Shaping a nanobody against a bacterial transcriptional regulator

An aspartate on a helix, with lysines and a leucine close by, marks this site on the target, a predicted transcriptional regulator from bacteria. The binder is a nanobody of 124 residues. All structures and binding outcomes here come from computation, not measurement.

Target sequence: MAASYKKLFKLLIDREMKSKELAAKAGISPATLAKMKKDGATVSSDVLVKICTALGCTMDDIVEIVPSENGSRI

Starting nanobody: QLQLVESGGGLVQAGGSLRLSCTASGRIAIMGWFRQGPGKEREFVASIFRHTGRTYYADSVKGRFTISRDNAKNTLYLQMNSLKSEDTAVYYCAKISPEVPLYGEFSVEYVDVWGKGTRVTVSS

Backbone model:
């Protein structure tokens, strides 16, 4: 199982906001957002709080748990 | 200029069902329904996002109303089931600002464009 942030990037489209704009508003690096585009990215809870605060939303609005891309074996 | 045209309002018996439609003249990221009952302020009913597909509902309509959209036709729908007399109102299609806060019910302050409304009357 892995964390997916695909919901976040779809939400940015609906909010008419670019990734760089979110990074500036949330006070996080653009590199952190870039790595979140791939499932399984490791991000701190502080980063997620900053994103949700900037967007006026909750964790459920930006993350979901998905099957790991490397198969079913741990 | 963006246009929103509602249809599907009418008279229906309590417990009945009705489906509202709203056709937009262009793309809208966040669409929703608001309503204004007799002697009341305009209030949020439901909203839906274009890309996430996420929906939000007022507590008073959860489980009875379903919002949906057809992005190819720029059309918004509201399926209203188990109608009650307190659902009697003018229903407005709305373009909701991309800046709307997602916690709580959506405020009328964040509506960019209103439709002209369609009347729903629920008789007992």
């Amino acid at each position: 199982m892995a964390a997916s942030y695909k919901k976040l990037f779809k939400l940015l489209i609906d909010r008419e906001m670019k990734s760089k704009e979110l990074a500036a508003k949330a006070g996080i690096s653009p590199a952190t957002l870039a790595k979140m585009k791939k499932d399984g990215a490791t991000v701190s809870s502080d980063v997620l709080v900053k994103i949700c605060t900037a967007l006026g939303c909750t964790m459920d609005d930006i993350v979901e748990i998905v099957p790991s891309e490397n198969g079913s074996r741990i | 200029q963006l246009q929103l045209v509602e249809s599907g309002g009418g008279l229906v018996q309590a417990g009945g069902s009705l489906r509202l439609s709203c056709t937009a003249s262009g793309r809208i990221a966040i669409m929703g329904w608001f309503r204004q009952g007799p002697g009341k302020e305009r209030e949020f009913v439901a909203s839906i996002f274009r890309h996430t597909g996420r929906t939000y509902y007022a507590d008073s309509v959860k489980g009875r109303f379903t919002i949906s959209r057809d992005n190819a036709k720029n059309t918004l729908y509201l399926q209203m089931n188990s109608l009650k007399s307190e659902d009697t109102a003018v229903y407005y299609c709305a373009k909701i600002s991309p800046e709307v806060p997602l916690y709580g019910e959506f405020s009328v302050e964040y509506v960019d464009v209103w439709g002209k409304g369609t009347r729903v009357t629920v008789s007992s």

Numbering runs sequentially along each chain, not by an antibody scheme. The aspartate is target D14, and at the start binder A29, F49, H51 and T52 gather around it. Binder R54 pairs with target D61, binder P98 lies against target R15 and E16, and binder L102 and Y103 meet the target loop at G56 and C57. Each mutant is made from the best design so far.

What does E99→D do to complex formation? It is predicted to leave it about the same, so the starting design stays. Both acidic side chains only graze target R15, which probably explains why their length matters little.

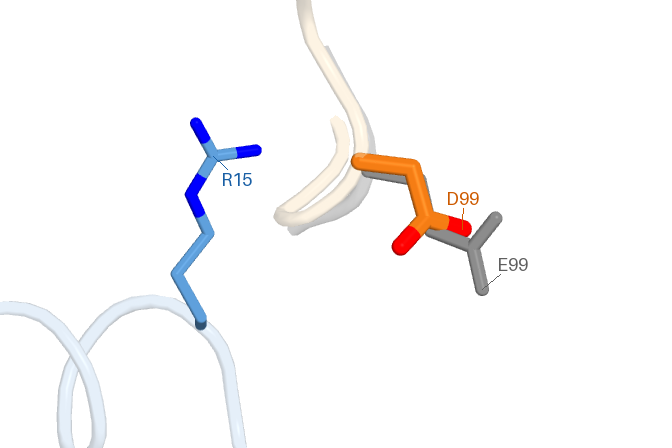
E99→D beside target R15, with the old side chain in gray, the new one in orange and the target in blue. Dashes in these pictures mark polar contacts in a single prediction; a bond that most other predictions lack is treated as absent in the text.

Do R50→A and T52→V together reduce the binder's hold on the target? No, the predicted hold becomes firmer, and this mutant is now the best design so far. Position 50 hardly meets target D14 before or after. Valine keeps threonine's contacts with target K10 and L11 and the backbone hydrogen bond to D14, and also reaches K7. Elsewhere, binder Y103 gains a hydrogen bond to the backbone of target C57. A methyl in place of a hydroxyl may suit the leucine and the lysines' hydrocarbon stems, but neither edit is tested alone.

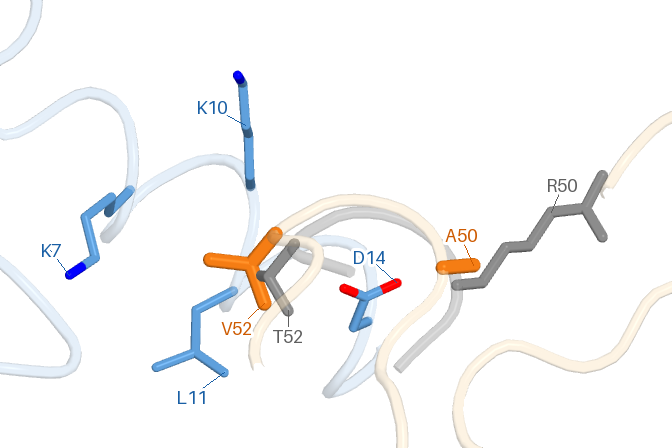
T52→V and R50→A with target K7, K10, L11 and D14.

What is the expected effect of A50→R with V100→A on binding? The pair is expected to diminish it greatly and is dropped. Old or new, the two residues only skim target D14 and R15, respectively. The shifts lie elsewhere: binder V52 leaves target K7, binder Y56 loses its hydrogen bond to target D61, binder Y103 switches its bond from target C57 to D61, and binder L102 gains contact with target R15. These do not clearly explain so large a loss.

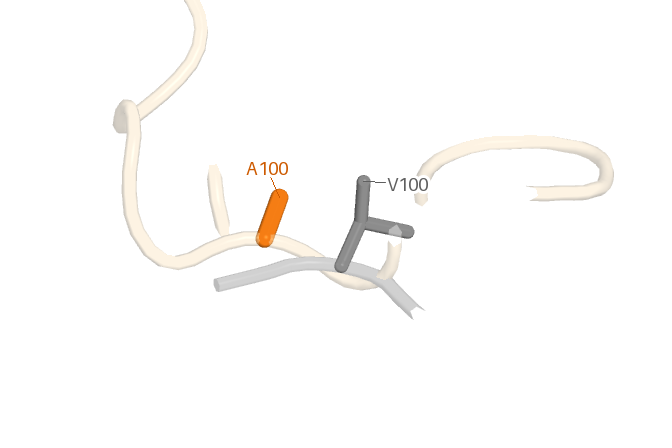
V100→A, with no target residue near enough to be drawn.

How do V52→T and L102→N alter recognition of the target? Predicted recognition worsens sharply, and neither edit is kept. Threonine gives up the contact with target K7. Asparagine at 102 retains target G56 and C57 and hydrogen-bonds to R15, but loses leucine's contact with L11. Both edits put polar groups where hydrocarbon was, which may cost more than the new bond repays.

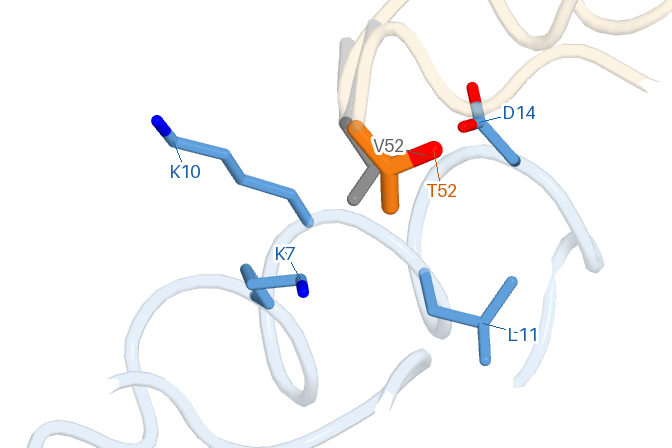
V52→T with target K7, K10, L11 and D14.

What happens to complex formation with I30→H and H51→M? It is predicted to be strongly disfavoured, and the mutant is set aside. Binder I30 only brushes target D14, whereas binder H51 rests against target K10, I13 and D14 and hydrogen-bonds to that aspartate. The mutant cannot be placed reliably on the target. Methionine's inability to make histidine's side-chain bond is a plausible cause, though the edit at 30 may contribute.

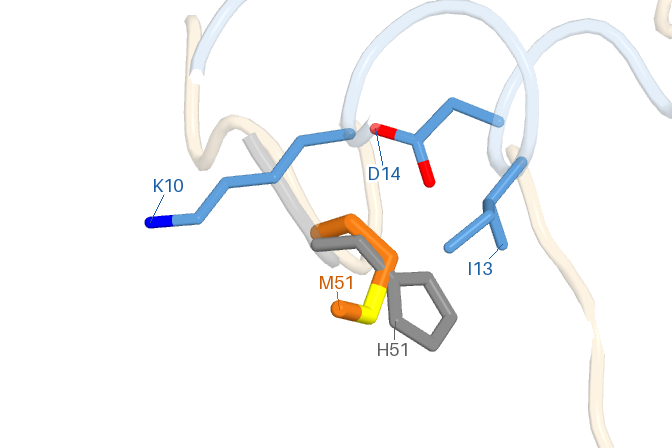
H51→M with target K10, I13 and D14.

Does V52→P combined with E99→D loosen the binder's hold? Yes, the modelled hold is much reduced, so the edits are discarded. No dependable bound arrangement emerges. Since E99→D made little difference earlier, suspicion falls on proline. Binder V52 makes a backbone hydrogen bond to target D14, and proline, which lacks an amide hydrogen and restricts the backbone, could disrupt it.

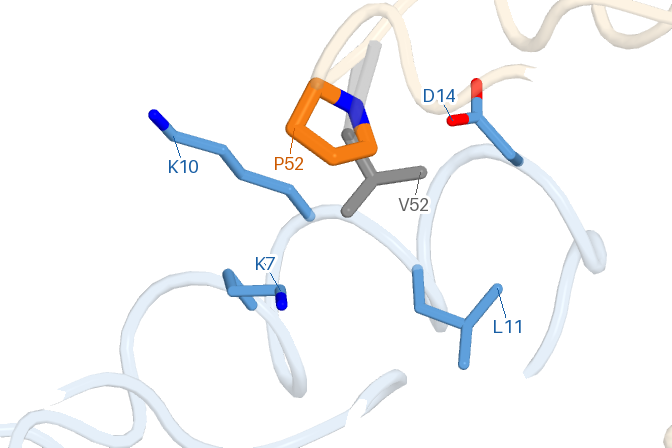
V52→P laid onto the earlier design's pose, with target K7, K10, L11 and D14.

What effect should A29→G have on binding? It is expected to enhance binding, and the edit is carried forward. Glycine largely gives up alanine's contact with target D14, but binder I30 now settles against that aspartate and binder A50 makes a backbone hydrogen bond to it. Binder K95 also gains a salt bridge to target E16. In exchange, binder V52, R54 and Y56 lose their links to target K7, D60 and D61, respectively. Glycine's flexibility may let the loop sit more comfortably around the aspartate.

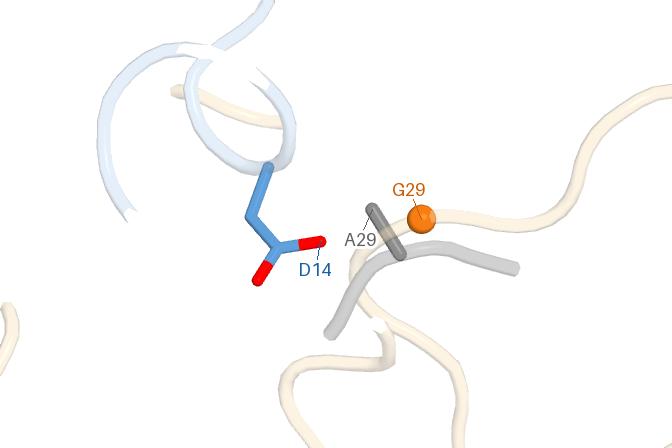
A29→G beside target D14.

How does recognition change with F49→K and V52→K? It is predicted to become far worse, and the best design so far stands. Before the edits, binder F49 covers target L11 and D14, and binder V52 touches target K10 and L11. Afterwards the binder has no trustworthy placement. The new lysines probably make poor partners for the leucine and may be repelled by target K7 and K10.

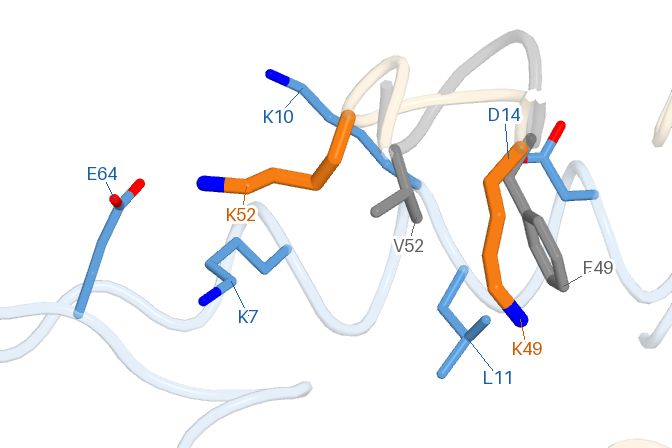
V52→K and F49→K laid onto the earlier design's pose, with target K7, K10, L11, D14 and E64.

What outcome does V52→H have for complex formation? Formation is predicted to be favoured, making this the best design so far. Histidine keeps the contact with target L11 and the backbone bond to D14, trades K10 for K7, and adds a hydrogen bond to the backbone of target D61. Its ring seems to offer both a packing surface and a polar group, where valine offers only the first.

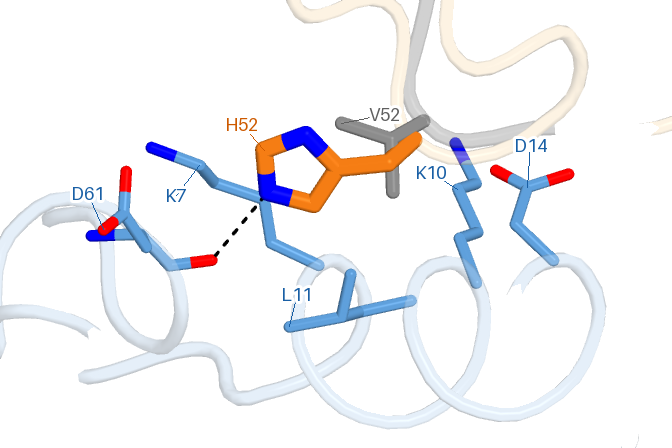
V52→H with target K7, K10, L11, D14 and D61.

Does L102→Y weaken the hold on the target? Yes, the predicted hold is reduced, and leucine stays. Tyrosine preserves the contacts with target C57 and D61, adds G56 and hydrogen-bonds to D61, while binder H52 also comes to rest against that residue. These gains do not explain the result; perhaps the larger ring is awkward to accommodate.

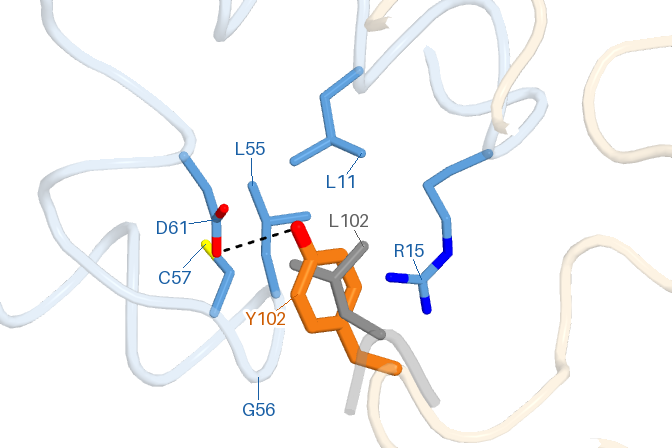
L102→Y with target L11, R15, L55, G56, C57 and D61.

What is Y103→N expected to do to binding? It is expected to have almost no effect, and the edit is not adopted. Tyrosine lies against target T58 and hydrogen-bonds to D61, while asparagine makes no lasting contact. Those interactions therefore appear to contribute little overall.

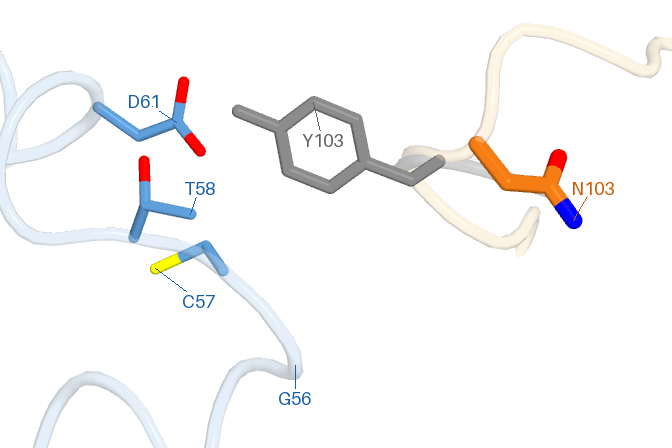
Y103→N with target G56, C57, T58 and D61.

How do H51→E and P98→Y affect recognition? Modelled recognition deteriorates greatly, so both are dropped. Glutamate still lies against target K10, I13 and D14, but loses histidine's side-chain hydrogen bond and sets a negative charge beside the aspartate. Tyrosine keeps proline's contacts with target R15 and E16, yet binder K95 loses its salt bridge to E16. Charge repulsion is a likely factor, although the edits' effects cannot be separated.

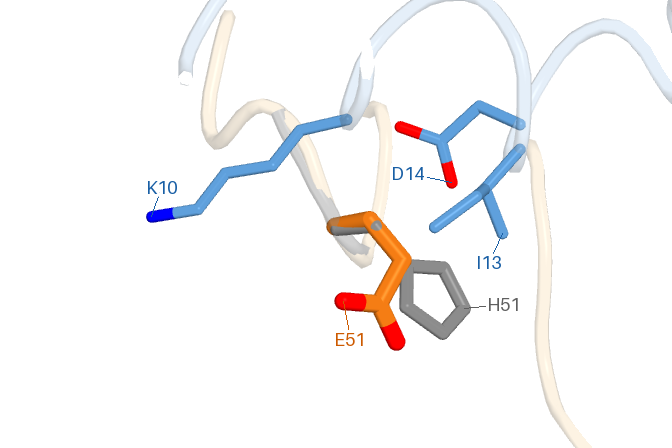
H51→E with target K10, I13 and D14.

How does complex formation fare with H52→T and G104→S? It is predicted to be heavily disfavoured, and the mutant is not kept. Threonine regains target K10 but loses K7 and the bond to the D61 backbone. Position 104 has no persistent target contact either way. The lost histidine is the more visible explanation, but replacing a glycine could also reshape its loop.

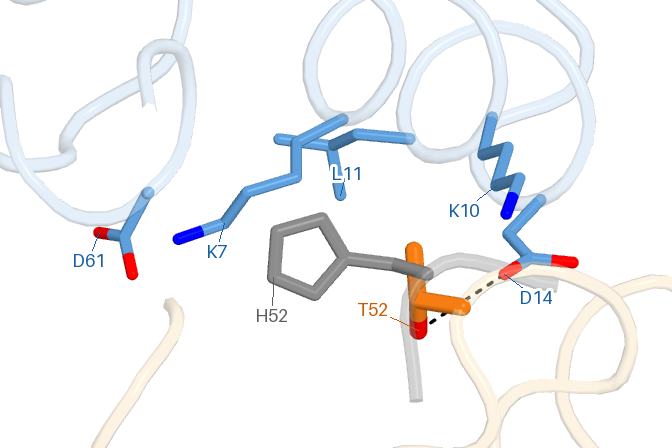
H52→T with target K7, K10, L11, D14 and D61.

Does P98→Q lessen the binder's hold? Yes, the computed hold is weaker, so proline remains. Glutamine keeps the backbone hydrogen bond to target R15 and the packing against R15 and E16, but binder L102 loses touch with target C57. Proline's rigidity may help position the rest of this binder loop.

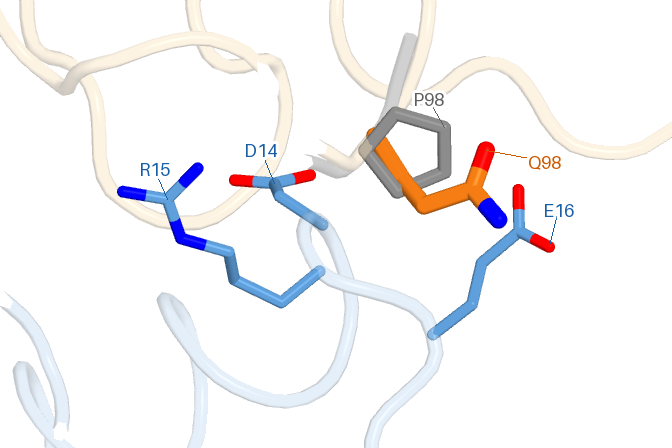
P98→Q with target D14, R15 and E16.

What should R54→Y with P98→E do to binding? They are expected to diminish it severely, and neither is retained. Binder R54 forms salt bridges with target D60 and D61, and binder P98 sits against target R15 and E16; the mutant's position is too uncertain to assign contacts. Tyrosine cannot supply arginine's charge, and glutamate would bring an acid near target E16, so either edit could be responsible.

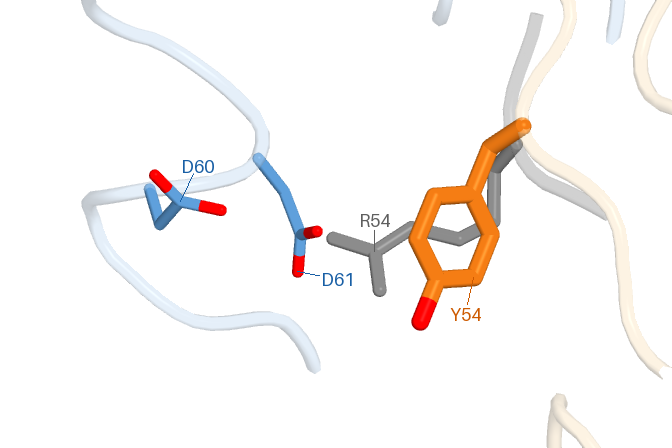
R54→Y laid onto the earlier design's pose, with target D60 and D61.

How is recognition altered by H52→N and L102→H? It is predicted to worsen greatly, and the best design so far is unchanged. Asparagine hydrogen-bonds to the backbones of target K7 and D61, but its packing shifts from K7 to K10. Histidine at 102 keeps target C57 while exchanging D61 for G56, and the salt bridge from binder K95 to target E16 disappears. Hydrogen bonding at 52 apparently cannot offset the combined changes.

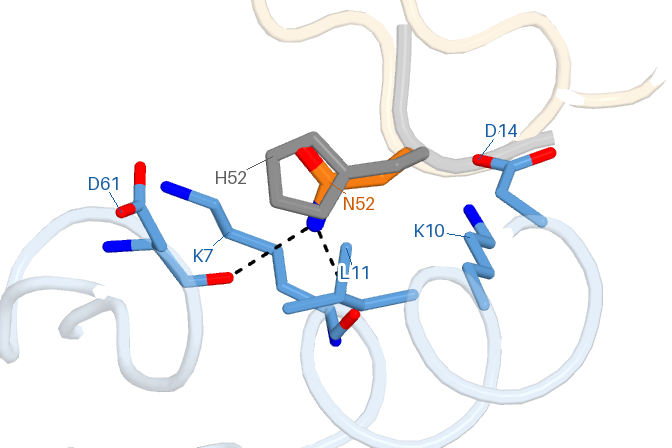
H52→N with target K7, K10, L11, D14 and D61.

The best design overall carries A29→G, R50→A and T52→H, the last reached by way of valine. It is predicted to bind far better than the start, with moderate confidence in the modelled interface.

Final sequence: QLQLVESGGGLVQAGGSLRLSCTASGRIGIMGWFRQGPGKEREFVASIFAHHGRTYYADSVKGRFTISRDNAKNTLYLQMNSLKSEDTAVYYCAKISPEVPLYGEFSVEYVDVWGKGTRVTVSS

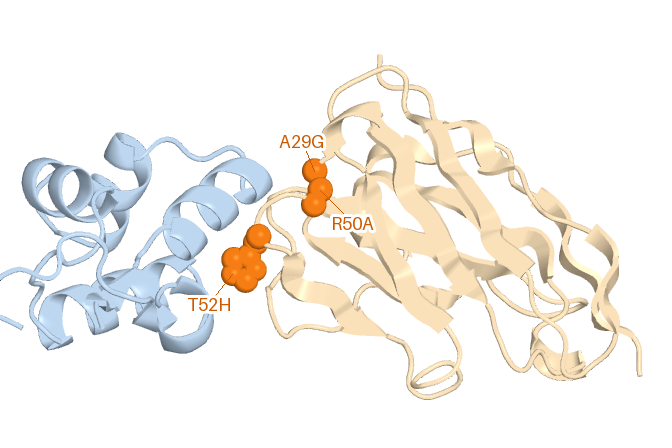
The whole final complex, with the target in pale blue, the binder in pale orange and the side chains that differ from the start as orange spheres.

The predictions favour a binder that surrounds target D14 and covers neighbouring L11. That means hydrophobic I30 and F49, a histidine at 51 to hydrogen-bond to the aspartate, and a histidine at 52 that both packs and reaches the backbone of target D61. Glycine is preferred to alanine at 29, while alanine at 50 is favoured only in combined edits. At the edges, positive binder residues R54 and K95 meet target D60, D61 and E16, and the binder's long loop does best with rigid P98 and nonpolar L102. Binder positions 99 and 103 tolerate the single edits tried.

Mostly on the evidence of paired edits, the predictions argue against lysines facing the target's K7 and K10, acids beside its D14 or E16, and proline or a small polar side chain at binder position 52. They also disfavour polar or bulkier replacements for binder L102, even when these add contacts.